# Designing a minibinder against a Lactobacillaceae integrase

The target was an integrase from Lactobacillaceae, or possibly one domain of it.

Target sequence: MPDLPDHGIRRHRAKKKRGTFNHGRSIEERPHKVETRQEFGHFEADTVLSGKRKGQAVATFVERKSRLTIVKRLHGRDSQSMTQAVLELASQLQDKLKTLTVDHGKEFANYQTIERRTGTQVYFAHAYSPHERGSNENRNRVLRRFIPKGQAIEELSDHQLVQINWYLNSRPLKCLNWHTPIEIFLLNLRH

The site was mostly helical, with two strand residues and neighbouring loops. A 64-residue minibinder met it mainly through its own helices 1 and 3.

Starting binder: MKEEEFSKKELEEIREILDEAQKLNRKAFEEIEKGKETEKAKKIASSGYSNYFSILFDLFFEKQ

In silico complex, binder last:
């Protein structure tokens, strides 16, 4: 067995958490009503990366009741970029963004800013548990039809992003009794 | 999802708002392609947010 080459130095960094989810609220603390998808205002968020460059990315936000999917350009992949995107979304929805369920990625390191400025409660899925955010996984599969792997996000025009958002949200879904996500979303946002 | 959570009239109102938002988005992109600098075109060009939703939500809340 090889010896530990850096054991003394790495122990000083006890603040870093290896393989554990310990920033903010765990998904186990999320109210059960969010799990049933019956209450409006509960979102899942993720980042979609594409291409070899470390520039732009795409943020995706899925409202769990309506399945509404918002695909938003990020000009960076850091926590400031994602935080700004969430703040803008919350403002546009007049702060009806009740909860946000995310993974432990670095883009959510500033989750406390989100909670303070919007009142949104942020929940973190367990490490290696992608099924806890299944809405994002299914939507990402559909999104890849428009953003193939290897294509840089910078190659998408803003017009193409509008078209992607329209396509994703204007298709009737069986789980919505063949209504569209955007129709169900707006009906709920009105109430 | 229960269909009875909303009326046919409510659904028709939402669809009219969606149609108007689509027209506004299309017009804004046509103006960008022609080099014009309207406020809607500037909003689309300056945002990392999907500008369809920005226009849609502004219109939706205006009509409530």

Nothing was measured in the lab: every structure and outcome here was computed. Each step applied replacements to the binder and compared the result with the current lead, the best design up to that point.

## Helices 1 and 3 along the hydrophobic surface

Step 1 was Q22→R, which, per the model, probably left recognition of the target intact. Glutamine in helix 1 lay against target W166, and arginine did the same. Both can rest their methylene groups on an aromatic ring, which may explain the tolerance. The lead kept Q22.

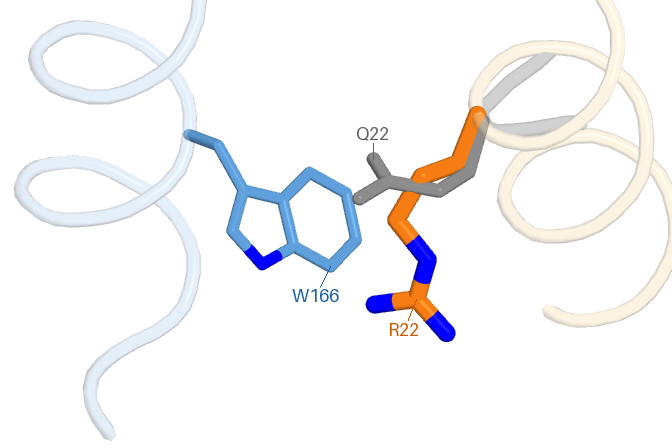
Q22→R beside target W166, with the old side chain gray, the new one orange and target residues blue. Throughout, dashed lines are the polar contacts of just the one model drawn; only those that persist from model to model count as bonds in the text.

Step 2 made F53→L, and the complex was predicted to be less tight than with the current lead. In helix 3, phenylalanine had reached target L68, I70 and N165, whereas leucine reached only I70. Binder F57 and F60 also lost touch with target L186. In this background the smaller side chain apparently covered too little surface, and it was not kept.

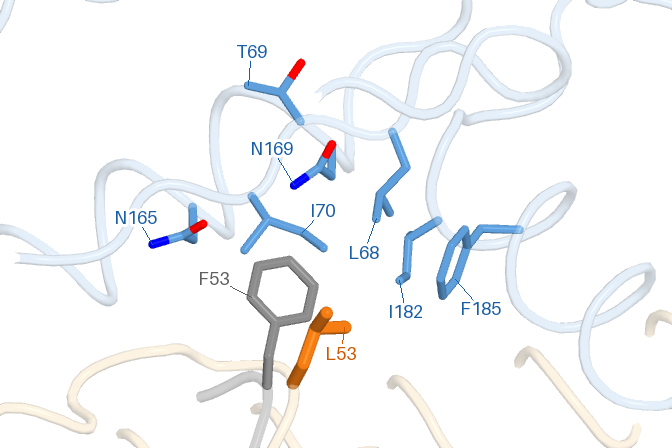
F53→L among target residues including L68, I70 and N165.

Step 3, S54→L + F60→Y, probably impaired predicted binding by a large margin. Both positions lay in helix 3, and 54 only grazed target Q92 before and after. F60 had covered target L186, L189 and R190, but tyrosine gave up both leucines while hydrogen bonding to R190. Trading nonpolar cover for a polar bond may have been costly, though neither replacement was tested alone. The pair was dropped.

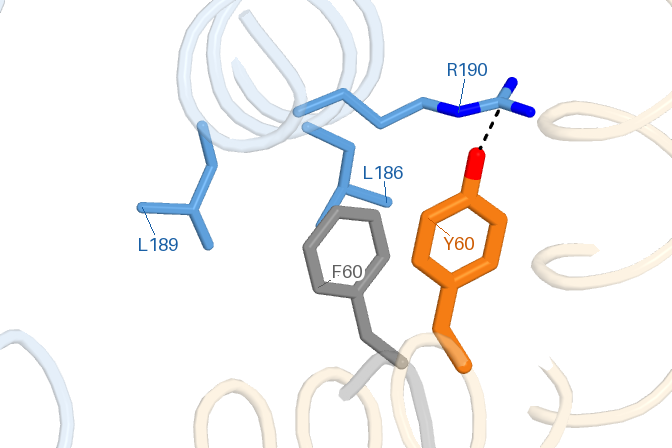
F60→Y with target L186, L189 and R190.

Step 4, M1→I + L11→Y + L18→F + F53→Q, seemed to diminish modelled affinity greatly. The N-terminal residue lost its hold on target L176, N177 and I184. In helix 1, Y11 extended beyond target E183 to H179, I184 and L187, while F18 exchanged target L186 for W166 and S170. Q53 retained only target I70, putting a polar amide where a nonpolar ring had been. The cause could not be narrowed to one replacement, and none was kept.

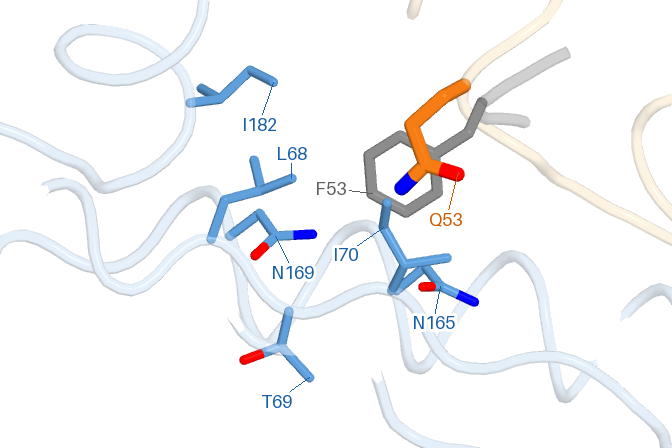
F53→Q near target L68, I70 and N165.

Step 5 was K23→E, which our model estimated to leave binding about unchanged. Neither side chain at this helix 1 position made lasting contact with the target, which probably explains why reversing the charge mattered so little. The lead kept K23.

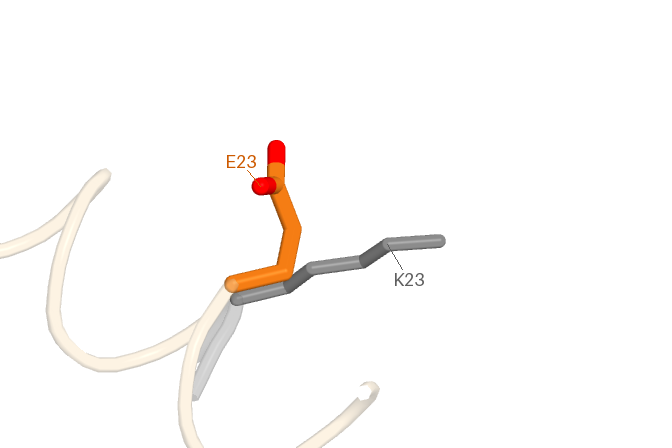
K23→E, with no target residue near enough to be drawn.

In step 6, with L18→N + L56→A in place, the binder was predicted to bind far worse. The two leucines had converged from helices 1 and 3 on target I182 and L186. The variant could not be placed reliably on the target, so its contacts were unknown. Making one leucine polar and truncating the other plausibly removed a shared hydrophobic anchor. Both leucines stayed in the lead.

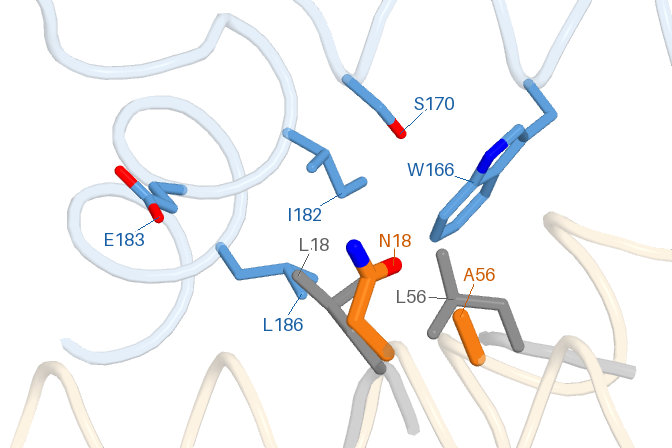
L18→N + L56→A around target W166, I182 and L186.

Step 7 combined E3→I + L18→I + N51→D + Y52→F, and per the model it probably enhanced recognition. I18 preserved the leucine's contacts with target I182 and L186 and added W166 and E183. In helix 3, F52 stayed against target W166 but exchanged V162 for I182. The loop residues I3 and D51 only brushed the target. A better nonpolar fit around W166 and I182 was a reasonable explanation, although this step could not apportion credit. All four replacements entered the lead.

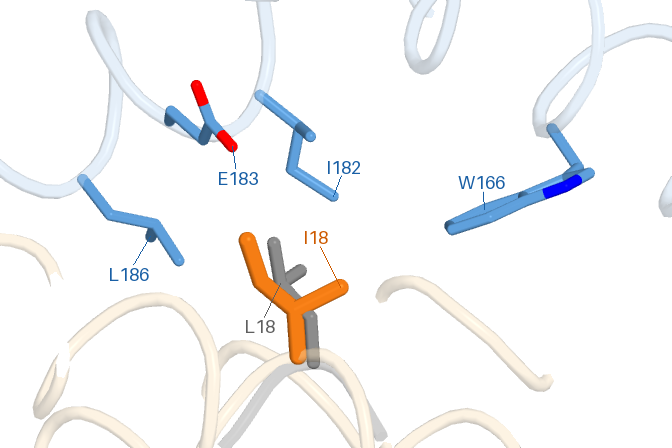
L18→I with target W166, I182, E183 and L186.

Step 8 made E4→D + F53→L, and the complex was predicted to be tighter than with the current lead. In the N-terminal loop, D4 formed a hydrogen bond to target N177 that glutamate had not. L53 left target L68 and N165, kept I70 and reached Q92, while binder A21 and N25 engaged target W166. The same leucine had been unfavourable in step 2, so its value may have depended on the new neighbour F52, or the gain may have come from D4. Both replacements were carried forward.

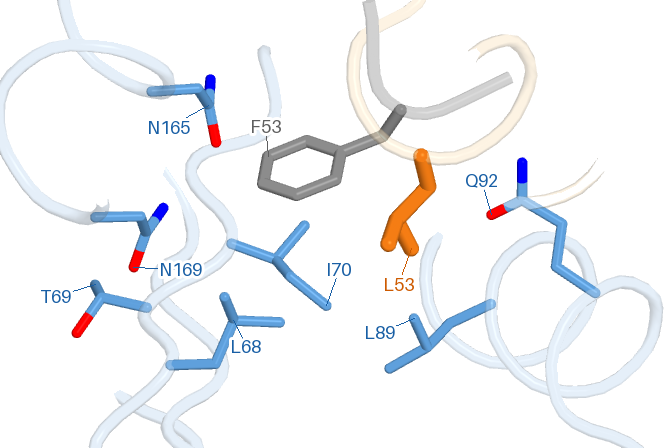
F53→L near target L68, I70, Q92 and N165.

## The H159 edge and the I182–L186 patch

Step 9, F29→Y, probably impaired binding in the model. F29, further along helix 1, had lain across target D158, H159 and V162, and tyrosine lost D158. Hydrogen bonds from binder N25 to target W166 and from binder E33 to target H159 also disappeared. Accommodating the hydroxyl may have disturbed this stretch of helix, and F29 was retained.

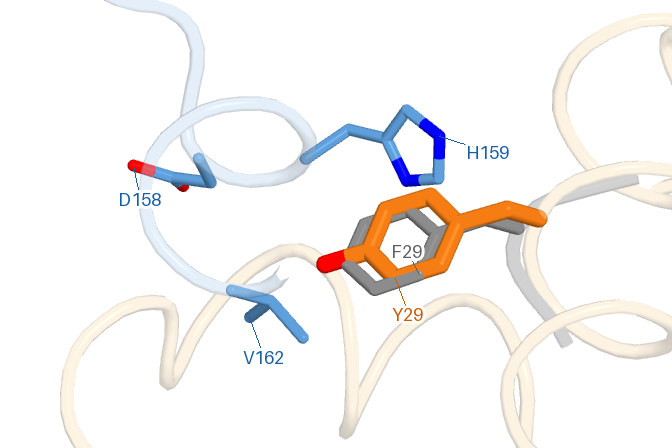
F29→Y with target D158, H159 and V162.

Step 10, I18→E + E33→Q, seemed to diminish predicted affinity sharply. E18 hydrogen bonded to target S170 and still touched I182, but it lost L186 and brought a negative charge close to E183. Q33 gave up the hydrogen bond to target H159. An acid looked ill suited to a nonpolar patch bordered by another acid, though either replacement could have contributed. Neither was kept.

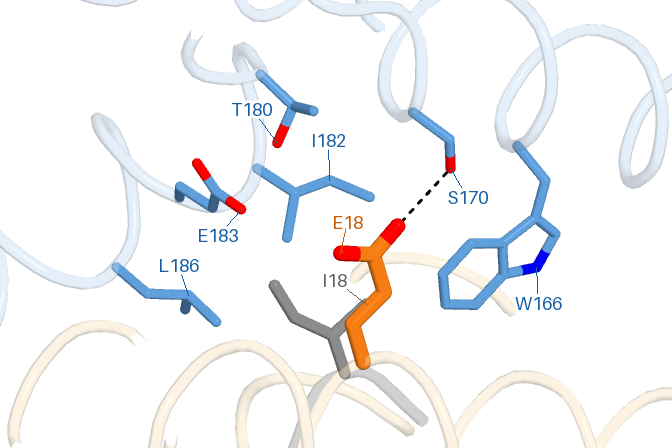
I18→E near target S170, I182, E183 and L186.

## The Q92 and H159 flanks

Step 11 was F57→L, which our model estimated to boost binding. In helix 3, phenylalanine had touched target Q92, L93, F185 and L189, whereas leucine touched only Q92. Binder Q64 gained a hydrogen bond to target R190, and binder D4 lost its bond to target N177. These contacts did not readily explain the gain, although a smaller side chain may have let the helix settle more comfortably. L57 joined the lead.

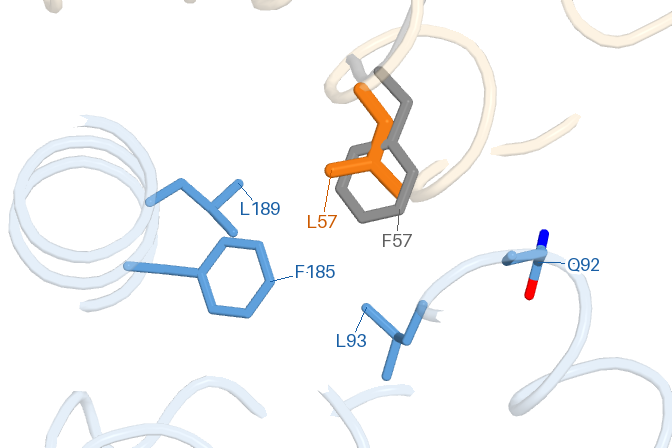
F57→L with target Q92, L93, F185 and L189.

In step 12, with R26→E in place, the binder was expected to bind worse. Arginine in helix 1 had made no lasting target contact, while glutamate leaned on target H159 and hydrogen bonded to it. A salt bridge also appeared between binder D51 and target K72. However, binder F52, L53 and L56 lost target L68, L93 and W166, respectively. The polar gains apparently did not make up for the nonpolar losses, so R26 stayed.

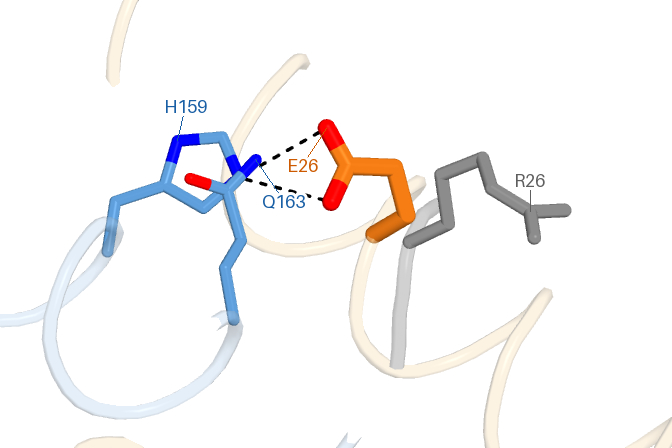
R26→E beside target H159 and Q163.

## The H179–L187 patch and the start of helix 3

Step 13 combined M1→L + I14→F + N25→S + L53→K, and per the model it probably impaired recognition severely. L1 lost the backbone hydrogen bond to target K65. In helix 1, F14 added target R190 to L186 and L187, and S25 touched target W166 without hydrogen bonding to it. K53 abandoned target I70, Q92, L93 and F185, and the binder shifted on the target. Placing a charge in that largely nonpolar pocket was a plausible cause, but was not isolated. The set was discarded.

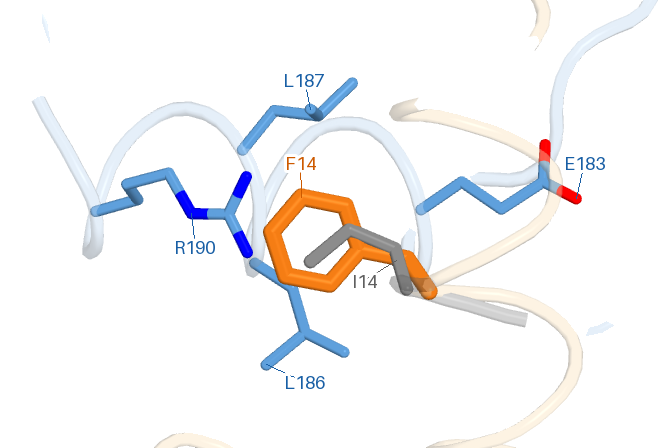
I14→F near target E183, L186, L187 and R190.

Step 14 made F6→I, and the complex was predicted to be about as tight as with the current lead. The loop phenylalanine had spanned target H179, I184 and L187, while isoleucine kept only L187. The ring's wider reach therefore seemed dispensable, at least with another hydrophobic residue in its place. The lead kept F6.

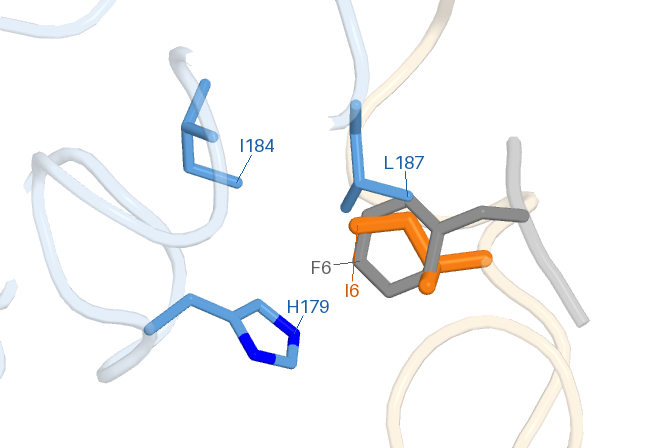
F6→I with target H179, I184 and L187.

Step 15, E10→R + E33→Q + F52→Y + L56→R, probably impaired predicted binding greatly. In helix 1, positions 10 and 33 lost their hydrogen bonds to target H191 and H159, and R10 sat close to the similarly charged target R190. F52 had reached target L68, N165, W166, N169 and I182, but Y52 held only W166. R56 lost the leucine's contacts with target W166 and I182, and the binder moved. Repulsion and lost hydrophobic contact may both have contributed, and nothing was kept.

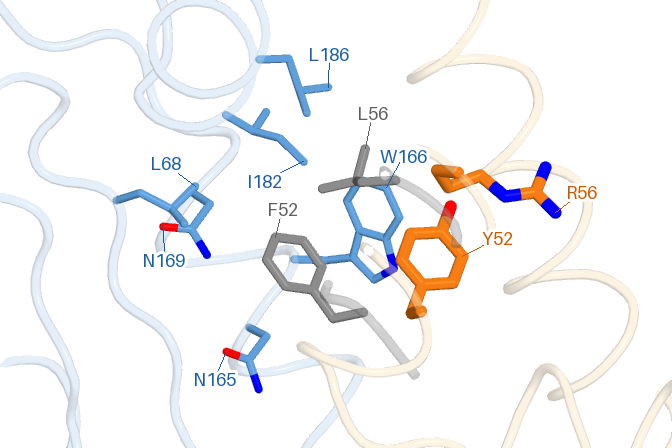
F52→Y + L56→R around target L68, W166 and I182.

Step 16 tested F52→Y alone, which seemed to diminish computed affinity. Tyrosine gained target V162 and a hydrogen bond to N169, but let go of L68 and I182. The hydroxyl apparently drew the ring away from those nonpolar partners. This suggested that Y52→F had contributed in step 7, although the background had since changed. F52 remained.

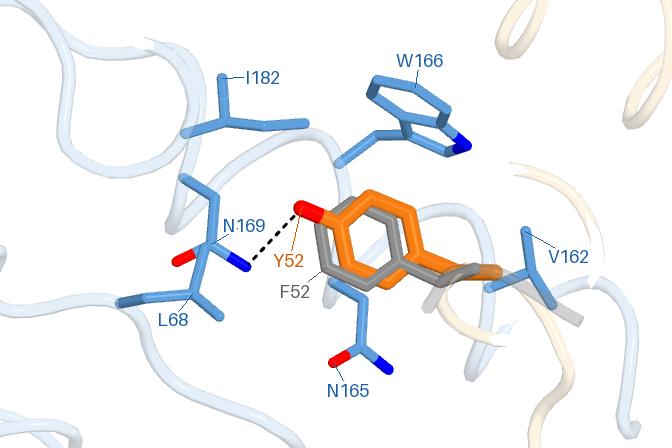
F52→Y among target L68, V162, N165, W166, N169 and I182.

Step 17 was F6→L + L53→G, which our model estimated to diminish binding greatly. L6 kept target H179 and L187, losing only I184. Glycine left target I70, Q92, L93 and F185 without a partner at 53, and it also tends to destabilize helices. Since position 6 had tolerated isoleucine, glycine was the likelier cause, though it was not tested alone. The pair was dropped.

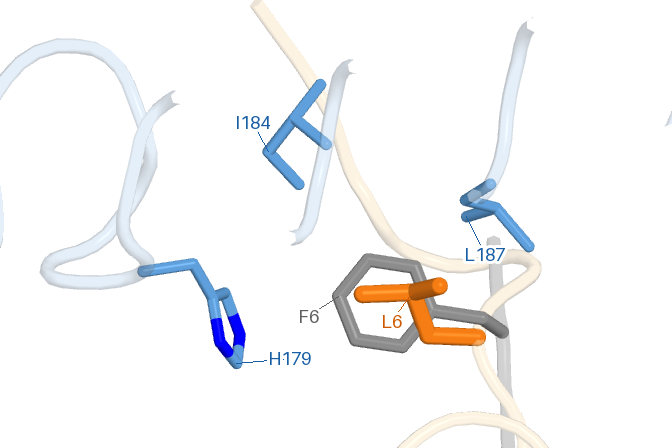
F6→L with target H179, I184 and L187.

In step 18, with F6→S + L11→V + S50→N + L53→T in place, the binder was predicted to bind far worse. S6 made no lasting target contact, V11 still touched target E183, and N50, in the loop before helix 3, met target D158. T53 retained only target Q92 of the leucine's four partners. Two hydrophobic side chains had become small and polar, which plausibly explained the decline without singling out either. The lead was unchanged.

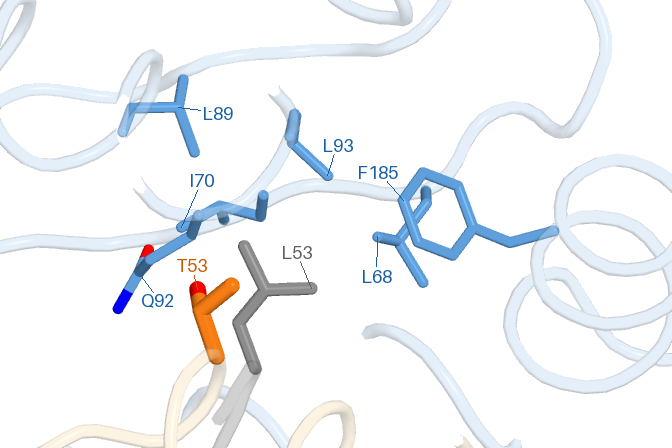
L53→T near target I70, Q92, L93 and F185.

## The whole interface

The best design was the lead from step 11, carrying E3→I + E4→D + L18→I + N51→D + Y52→F + F53→L + F57→L. It was predicted to bind far better than the starting binder, and its interface was modelled with confidence.

Final binder: MKIDEFSKKELEEIREIIDEAQKLNRKAFEEIEKGKETEKAKKIASSGYSDFLSILLDLFFEKQ

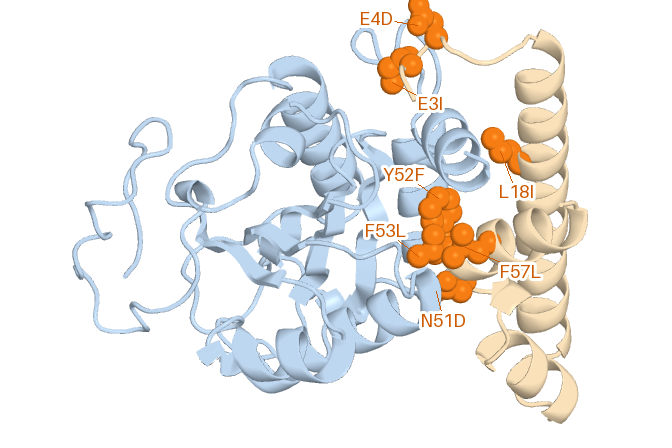
The final complex, with the target pale blue, the binder pale orange and side chains that differ from the start as orange spheres.

The predictions favoured a hydrophobic centre, with binder I18, F52 and L56 gathered around target I182, flanked by W166 and L186. Binder 53 suited a sizeable nonpolar side chain facing target I70, L93 and F185, with the choice of leucine or phenylalanine apparently depending on context. At binder 57, leucine was preferred to phenylalanine despite touching less of the target.

Phenylalanine was favoured over tyrosine at binder 29 and 52, and possibly at 60. Binder 6 accepted isoleucine, 22 accepted arginine and 23 accepted a charge reversal. Around the rim, the final model paired binder E13 with target R190 and binder R15 with target E183, and hydrogen bonded binder E10, N25 and E33 to target H191, W166 and H159, respectively.

The predictions argued against polar, charged or very small residues at binder 18, 53 and 56, and against like charges near target E183 or R190, although all of these were tested only in combinations. New hydrogen bonds were generally a poor exchange when they cost hydrophobic contact.